Interviewer: How does a binder grip a surface where acidic side chains, which favor water, lie among small hydrophobic patches? This site, on a ricin B lectin domain-containing protein from Postia placenta, poses that problem.

The target is: MSIHPGDYRIQNVGFGNYADLLDGSSAQGTIVQGWTNAGNLNQLVRHNGHRRWQFEAVNDNTWKLLNAASGTYMLAPVHAINEGVVGGTPPDVFTLIDSDGSYQIQLVDEPLVLYLGDSTDGTQIVLQAADGGDNNQFWYLHPQAA

The starting 72-residue minibinder is: MKLVEEWAAFEIYEENGKLYLKDPEGELYLISDSPKDPREAARKFWKEDLPKKYKEKGMSKKEMFAGKMKKR

Folding the sequences together gives this model.
């Protein structure tokens, strides 16, 4: 595995949108959404921390994802297909499944992965069953400087 | 067979005191000789055995995680 603890932007392979915490809000249940870098310049500047996720190692290849803007974690309140991903506490724990330069981001104990279903900015990321043929559940992980 | 539980895109069945896991492609696997703890039996099989079963069929890493079986 080539992923080390540190900060990343998480980019959807299918659409190119980034995992973004709405307004960088620390409120429990704030949606995690797909958002393009191609928004207006002010939105790009304001969202710099909203799309910055610190990968905190729990065990070998198991991670908590802390949002840099909010100080809260990525989680899904319900572990089922089509259930939304949010920011809050307590964190969920994810494992990374490497696929030729991109990754599925899977719940450690459930066969459910992060998925973005639409390219429209503001579309909530949801859980889906793993499907190796669906680029909408694969993500590029871009290291970011501290 | 009697459906005991749906788990993501999998299904857990019981017959004659045994548990079976049906994968998303419809393939059925014996996962336990006891009807106890169906979710945990499925999780263990999914983590420890299912990848080996898929590898034996020549499935790619992506196909393995999708639970799909494709002919080459």
């Amino acid at each position: 595995m080539s992923i080390h603890p540190g900060d990343y932007r998480i980019q959807n392979v299918g659409f190119g949108n980034y995992a973004d915490l709405l307004d960088g809000s620390s409120a429990q249940g704030t949606i995690v959404q797909g958002w393009t870098n191609a928004g207006n310049l002010n939105q790009l500047v304001r969202h710099n921390g909203h799309r910055r996720w610190q990968f905190e190692a729990v065990n070998d290849n198991t991670w908590k994802l802390l949002n840099a803007a909010s100080g809260t974690y990525m989680l899904a309140p319900v572990h089922a297909i089509n259930e939304g991903v949010v920011g809050g506490t307590p964190p969920d724990v994810f494992t990374l499944i490497d696929s030729d330069g991109s990754y599925q981001i899977q719940l450690v104990d459930e066969p459910l992965v992060l998925y973005l279903g639409d390219s429209t900015d503001g579309t909530q990321i949801v859980l889906q069953a793993a499907d190796g043929g669906d680029n909408n559940q694969f993500w590029y992980l871009h290291p970011q400087a501290a | 067979m009697k459906l005991v539980e749906e788990w993501a895109a999998f299904e857990i069945y019981e017959e004659n005191g045994k548990l079976y896991l049906k994968d998303p492609e419809g393939e059925l696997y014996l996962i336990s000789d006891s009807p106890k703890d169906p979710r945990e039996a499925a999780r263990k099989f999914w983590k420890e055995d299912l990848p080996k079963k898929y590898k034996e069929k020549g499935m790619s890493k992506k196909e393995m995680f999708a639970g799909k079986m494709k002919k080459r």

Designer: It pairs charge with packing. Binder Arg43 and Lys47 form salt bridges with target Glu110 and Asp109, respectively, while binder Trp7, Ala8, Phe10 and Trp46 gather around target Pro111. All structures and outcomes here are computed predictions, and real binding may differ.

Interviewer: Take Ala8Leu/Ala9Met/Arg39His/Lys62Glu. What happens?

Designer: Ala8 rests against target Pro111 and Leu112, Ala9 grazes Ile81 and Ala129, Arg39 brushes Glu110, and Lys62 meets Ser99, Gly132 and Phe138. The mutant comes out far behind in the prediction, with no reliable pose. Crowding at position 8 is one possible cause.

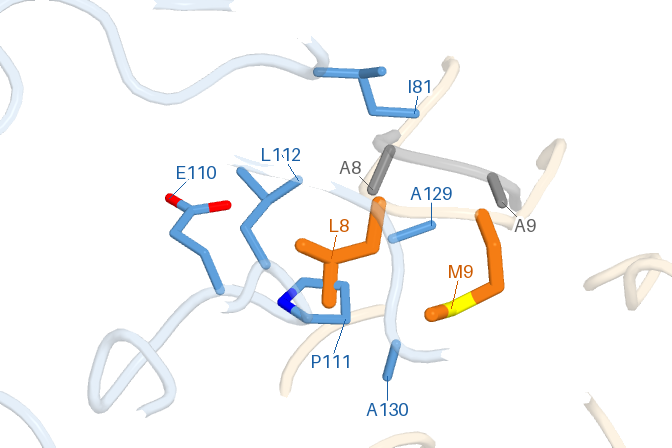
Ala8Leu/Ala9Met overlaid near target Pro111, Leu112 and Ala129, with old side chains gray, new ones orange and target residues blue. The close-ups each come from a single predicted structure, whose polar contacts are dashed; the discussion ignores those that don't recur across predictions.

Interviewer: And Lys62Glu/Phe65Leu/Ala66Lys/Lys68Arg, again from the start?

Designer: Alongside Lys62 in the second helix, Phe65 contacts target Ile97 and Ala66 contacts Asp131, which the binder's loop residue Lys68 skims. This set is predicted to diminish binding and is dropped. Its placement is uncertain, though glutamate may suit this acidic surface poorly.

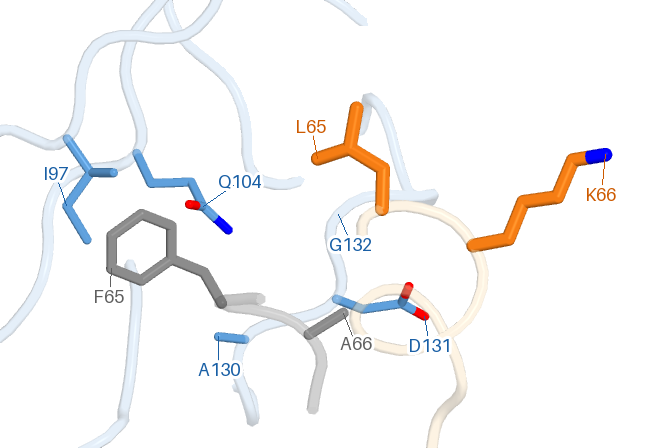
Phe65Leu/Ala66Lys overlaid near target Ile97 and Asp131.

Interviewer: What about Lys62Thr/Phe65Ser?

Designer: These shorten the side chains facing target Ser99 and Ile97. The mutant comes out ahead in the prediction and becomes the baseline. Thr62 still meets target Gly132 and Phe138, while Ser65 only grazes Ile97, Gln104 and Gln106. Those contacts don't explain the gain.

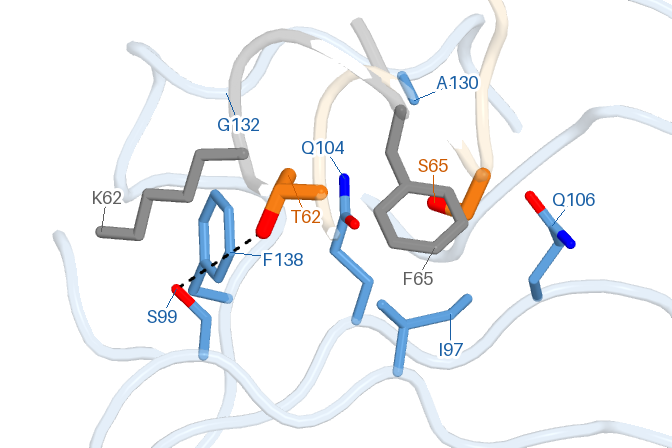
Lys62Thr/Phe65Ser with target Ile97, Gly132 and Phe138.

Interviewer: How does Ala8Tyr/Trp46Asn/Ser65Met/Ala66Tyr fare?

Designer: Trp46, in the first helix, spans target Gln106 and Asp109 through Pro111. Ala66 now meets target Ala130, while Ala8 and Ser65 sit as before. Predicted binding diminishes sharply, leaving no dependable pose, so the baseline stays. Losing the broad tryptophan ring or adding bulk elsewhere could be responsible.

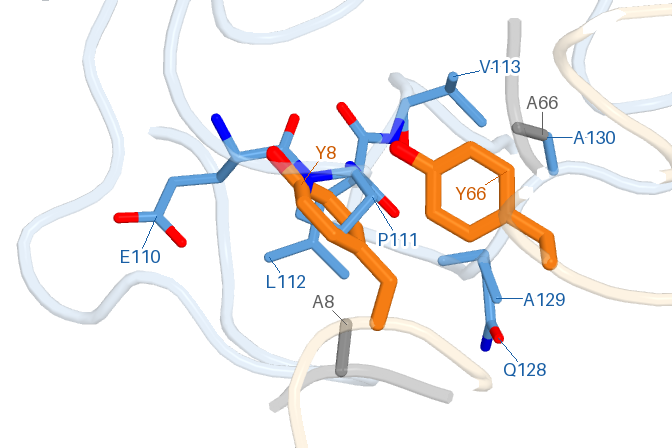
Ala8Tyr/Ala66Tyr overlaid near target Pro111, Leu112 and Ala130.

Interviewer: And Phe10Tyr/Met59Phe/Thr62Lys/Ser65Leu?

Designer: Phe10, on the second strand, lies against target Pro111, and loop residue Met59 has no stable partner. Thr62 and Ser65 make the contacts just described. The combination is predicted to boost binding and is carried forward.

Tyr10 keeps its contact and Phe59 stays unengaged. Lys62 now meets target Ile97 and forms a salt bridge with Asp98. The backbone of Leu65 hydrogen-bonds to target Gln106, and that of Ala66 to Gln104 and Gly132. Binder Arg39 gains a salt bridge to target Glu110, though Trp46 loses Gln106. The added polar pairing probably helps, but no single substitution can take credit.

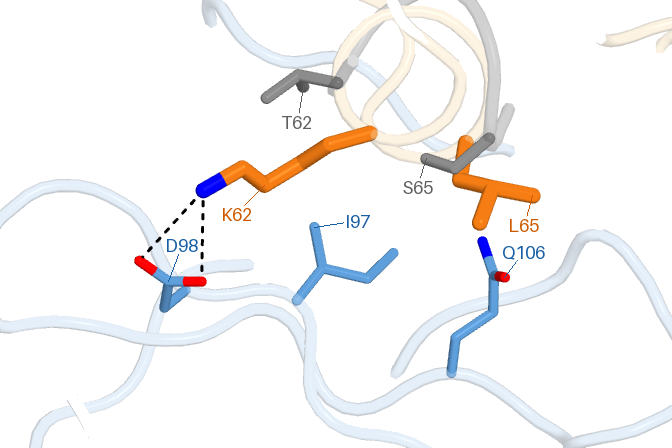
Thr62Lys/Ser65Leu with target Ile97, Asp98 and Gln106.

Interviewer: What does Ala8Met/Leu65Asp do?

Designer: It alters the alanine beside target Pro111 and Leu112, and the leucine whose backbone holds Gln106. This mutant falls far behind in the prediction, cannot be placed reliably, and is discarded. Methionine may be too large, and aspartate may repel the target's acids.

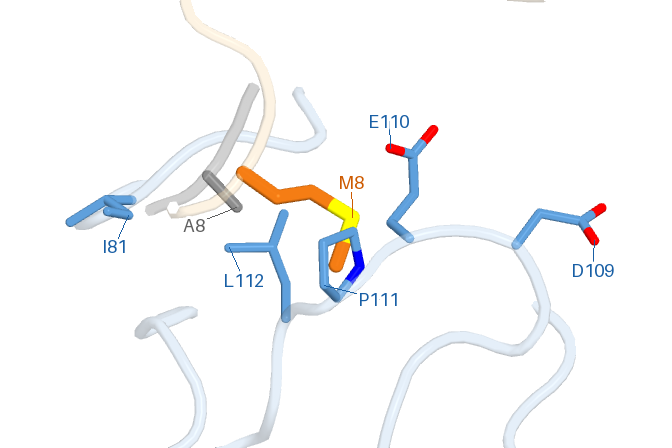
Ala8Met overlaid near target Pro111 and Leu112.

Interviewer: And Ala9Asp alone?

Designer: Ala9, in a loop, lightly touches target Ile81 and Ala129. The substitution is predicted to boost binding and joins the baseline. Asp9 settles against Ala129, while binder Lys70 gains a hydrogen bond to the backbone of target Ala130 and contact with Asp131. The benefit may therefore be partly indirect, through a better seated binder tail.

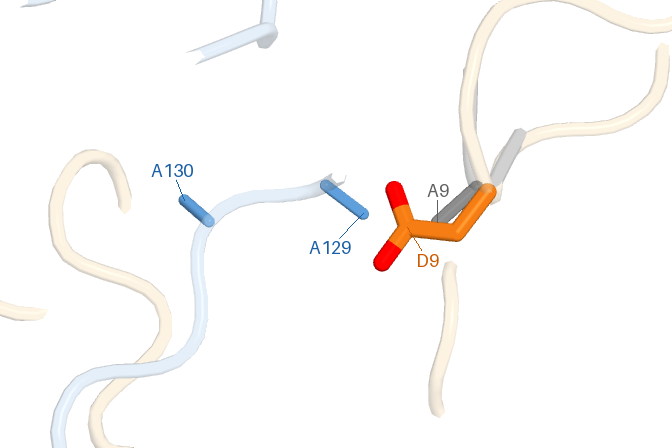
Ala9Asp with target Ala129 and Ala130.

Interviewer: What of Glu5Leu/Lys44Glu?

Designer: Neither Glu5, on the first strand, nor Lys44, on the first helix, steadily touches the target. The prediction is about level, so neither substitution is kept. Both positions stay unengaged, although binder Trp7 adds packing against target Glu110.

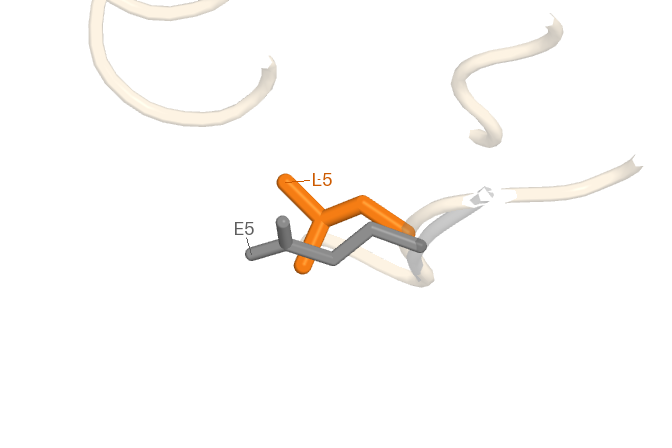
Glu5Leu, with no target residue close enough to draw.

Interviewer: And Glu5Leu by itself?

Designer: Changing just that unengaged glutamate leaves predicted binding much the same, and the baseline stands. Leu5 finds no partner. At target Glu110, binder Trp7 gains packing while Arg39 loses its salt bridge.

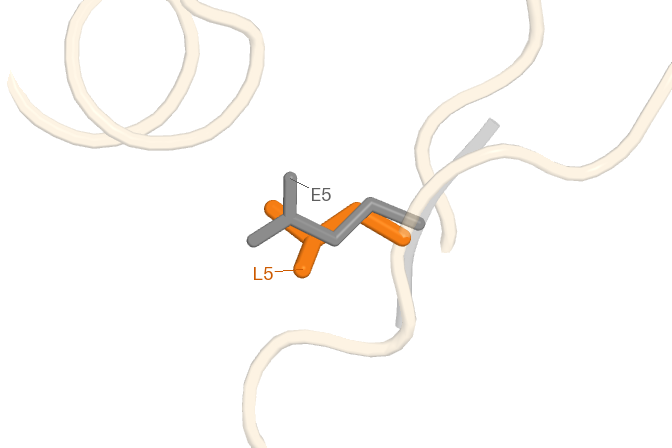
Glu5Leu, with no target residue in range.

Interviewer: How about Asp49Glu?

Designer: Asp49, in the first helix, has no lasting target contact. The result is a predicted tie, and aspartate stays. Glutamate keeps the charge and still finds no partner, which likely explains it.

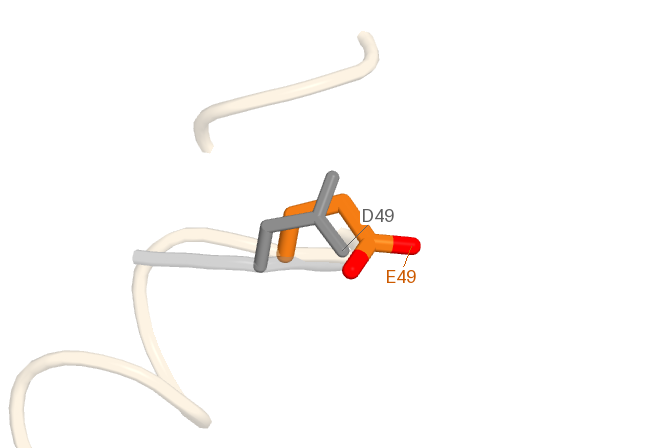
Asp49Glu, with no target residue nearby.

Interviewer: What happens with Arg39Ile/Gly67Phe/Lys68His/Arg72Met?

Designer: Arg39 pairs with target Glu110. In the tail, Gly67 shares a backbone hydrogen bond with target Gly132, Lys68 skims Ser99 and Gly132, and Arg72 forms a salt bridge with Asp131 and hydrogen-bonds to the Gly133 backbone. The mutant is predicted to diminish binding greatly and is set aside.

The pose shifts. His68 hydrogen-bonds to target Gln106 and touches Ala130, but the other new residues disengage, and binder Lys62 and Leu65 lose their partners. Dismantling the tail's polar attachments plausibly lets the binder slip.

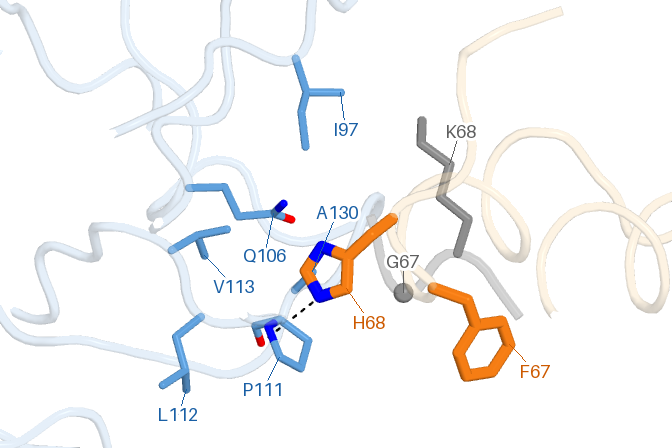
Gly67Phe/Lys68His with target Gln106, Leu112 and Ala130.

Interviewer: And Pro35Lys?

Designer: This loop proline makes no persistent target contact. Predicted binding hardly moves, and the baseline holds. Lysine makes none either, so its charge is probably too remote to help.

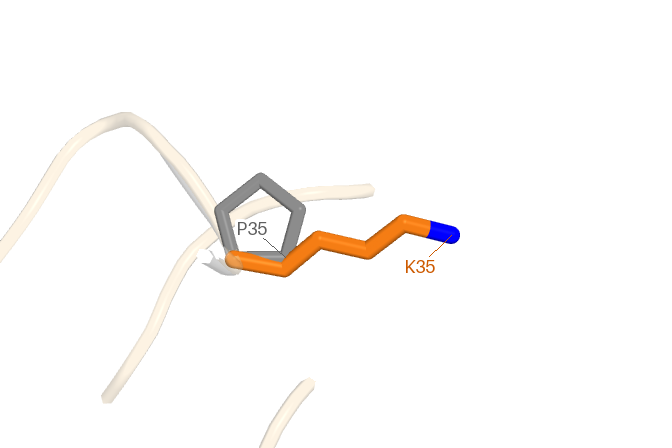
Pro35Lys, with no target residue close by.

Interviewer: What about Ala8Asn?

Designer: Alanine's methyl group nestles against target Pro111 and Leu112. Asparagine comes out far behind in the prediction, with no trustworthy pose, so alanine stays. This isolates position 8 and suggests that a larger, polar group fits that hydrophobic spot badly.

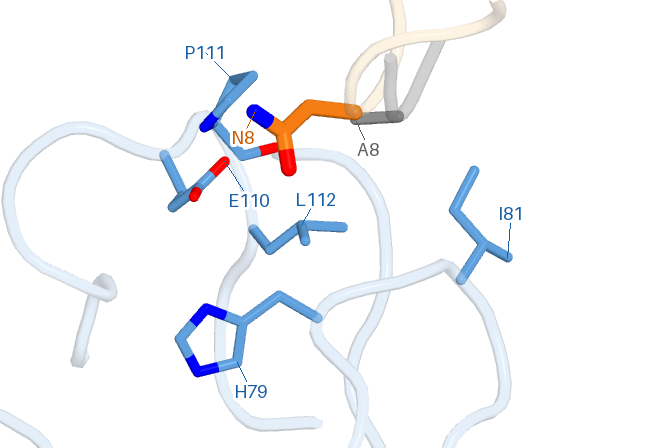
Ala8Asn overlaid near target Ile81, Pro111 and Leu112.

Interviewer: How does Lys62Phe/Lys70Phe compare?

Designer: Lys62 engages target Ile97 and Asp98, and Lys70 engages Ala130 and Asp131. Replacing both diminishes predicted binding steeply, so the lysines remain. Phe62 lies against Ile97 and Asp98 but cannot form a salt bridge, and Phe70 loses steady contact. Packing apparently cannot replace the polar interactions.

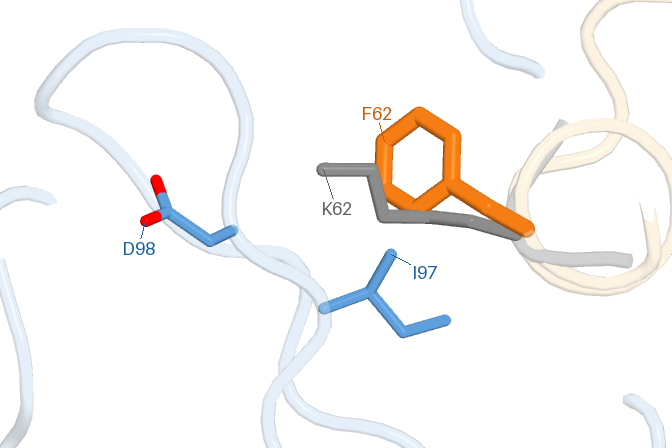
Lys62Phe with target Ile97 and Asp98.

Interviewer: And Met69Phe?

Designer: Met69 sits in the tail without a regular target partner. The mutant roughly matches the baseline in the prediction and is not adopted. Phe69 is also unengaged. Binder Arg39 again loses its bridge to target Glu110, suggesting that this pairing is dispensable.

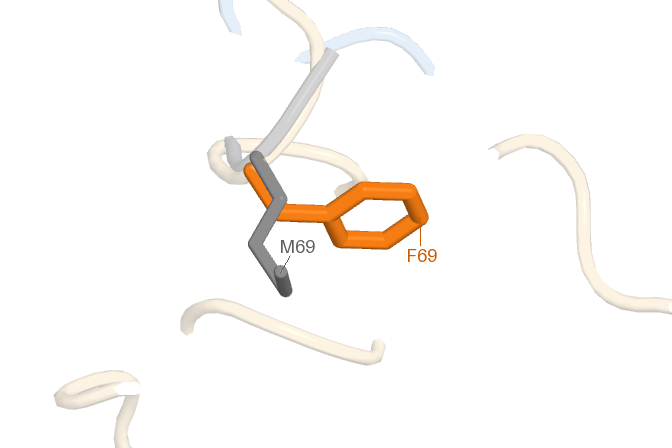
Met69Phe, with no target residue near enough to show.

Interviewer: What about Lys62Val/Lys70His?

Designer: These replace the lysines bonded to target Asp98 and the Ala130 backbone. The prediction puts this mutant far behind, and it is dropped. Val62 merely brushes target Ile97, His70 skims Ala130, and binder Arg39 loses its bridge. Lysine's reach and charge probably matter at one or both positions.

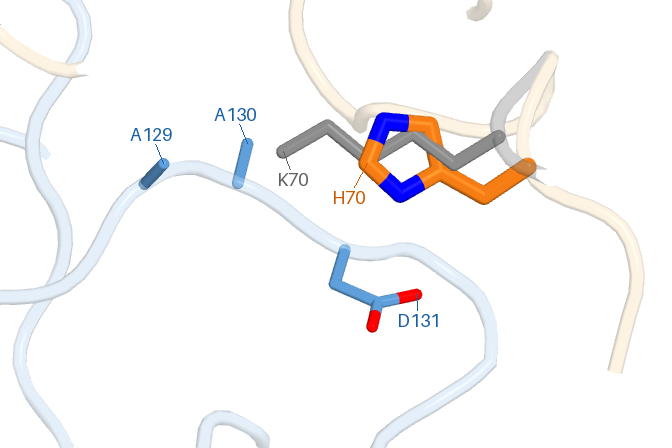
Lys70His with target Ala129, Ala130 and Asp131.

Interviewer: And Tyr10His/Lys62Arg/Leu65Ile/Gly67Met?

Designer: Tyr10 touches target Pro111, Lys62 holds Ile97 and Asp98, and the backbones of Leu65 and Gly67 bond to target Gln106 and Gly132. Binding is predicted to diminish greatly, so the baseline stands. Without a credible pose the cause is unclear, though methionine might disfavor a backbone shape that glycine allows.

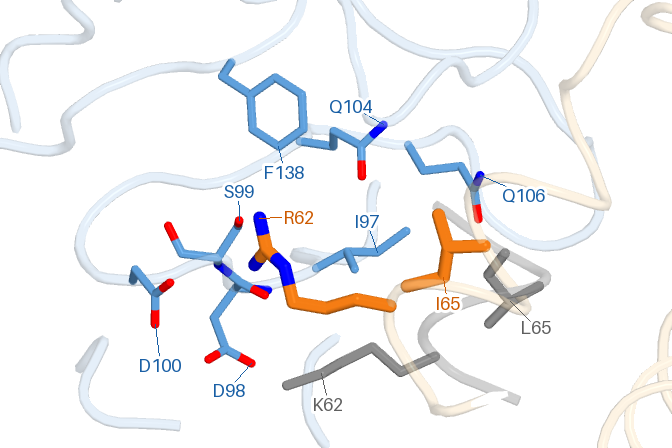
Lys62Arg/Leu65Ile overlaid near target Ile97, Asp98 and Gln106.

Interviewer: What does Ala8Thr do?

Designer: It modestly enlarges the side chain against target Pro111 and Leu112. The mutant comes out far behind in the prediction, with no settled pose, and is rejected. As leucine, tyrosine, methionine and asparagine here also appear in losing mutants, limited room is the likeliest explanation.

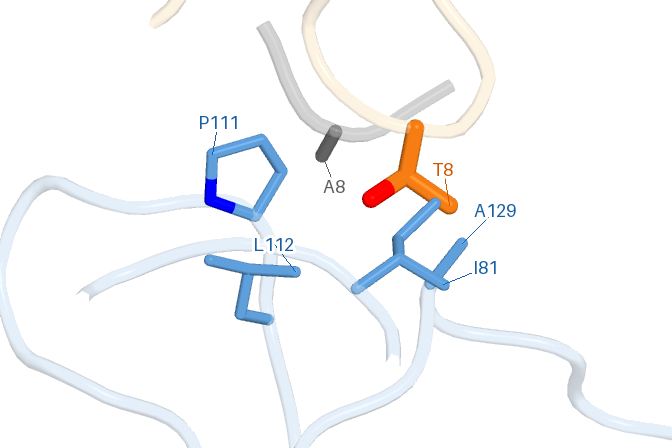
Ala8Thr overlaid near target Pro111 and Leu112.

Interviewer: Which design is best overall?

Designer: The one carrying Ala9Asp/Phe10Tyr/Met59Phe/Phe65Leu, which comes out far ahead of the start in the prediction, with a confidently modelled interface.

Its sequence is: MKLVEEWADYEIYEENGKLYLKDPEGELYLISDSPKDPREAARKFWKEDLPKKYKEKGFSKKEMLAGKMKKR

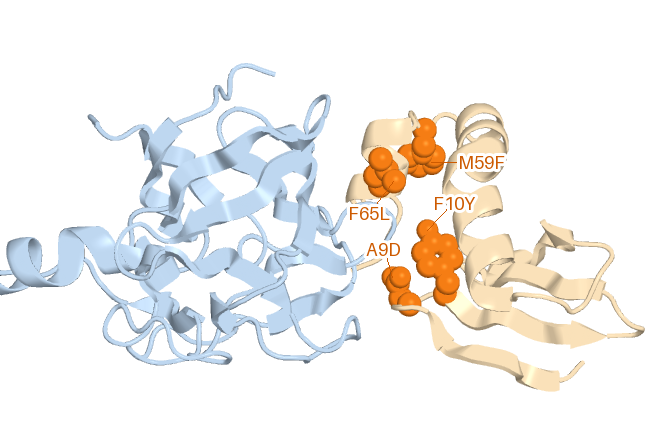
The final complex, with the target pale blue, the binder pale orange and side chains that differ from the start as orange spheres.

Interviewer: So what does this target want from a binder?

Designer: Around target Pro111, the predictions favor a small alanine at binder position 8, with aromatic rings at 7, 10 and 46. Positive side chains at 43 and 47 pair with target Glu110 and Asp109, though neither position is varied. Aspartate is favored over alanine at 9, beside target Ala129.

They also favor long, positive side chains toward the binder's end: Lys62 for target Asp98, and Lys70 and Arg72 for the loop around Asp131. Binder positions 65 to 67, with glycine at 67, supply backbone hydrogen bonds to target Gln104, Gln106 and Gly132. This evidence comes from combined substitutions, and threonine at 62 does appear in an earlier improvement.

The things to avoid, by these predictions, are enlarging position 8, replacing Lys62 and Lys70 together, and stripping the tail's polar contacts. Changing only positions away from the interface is expected to offer little.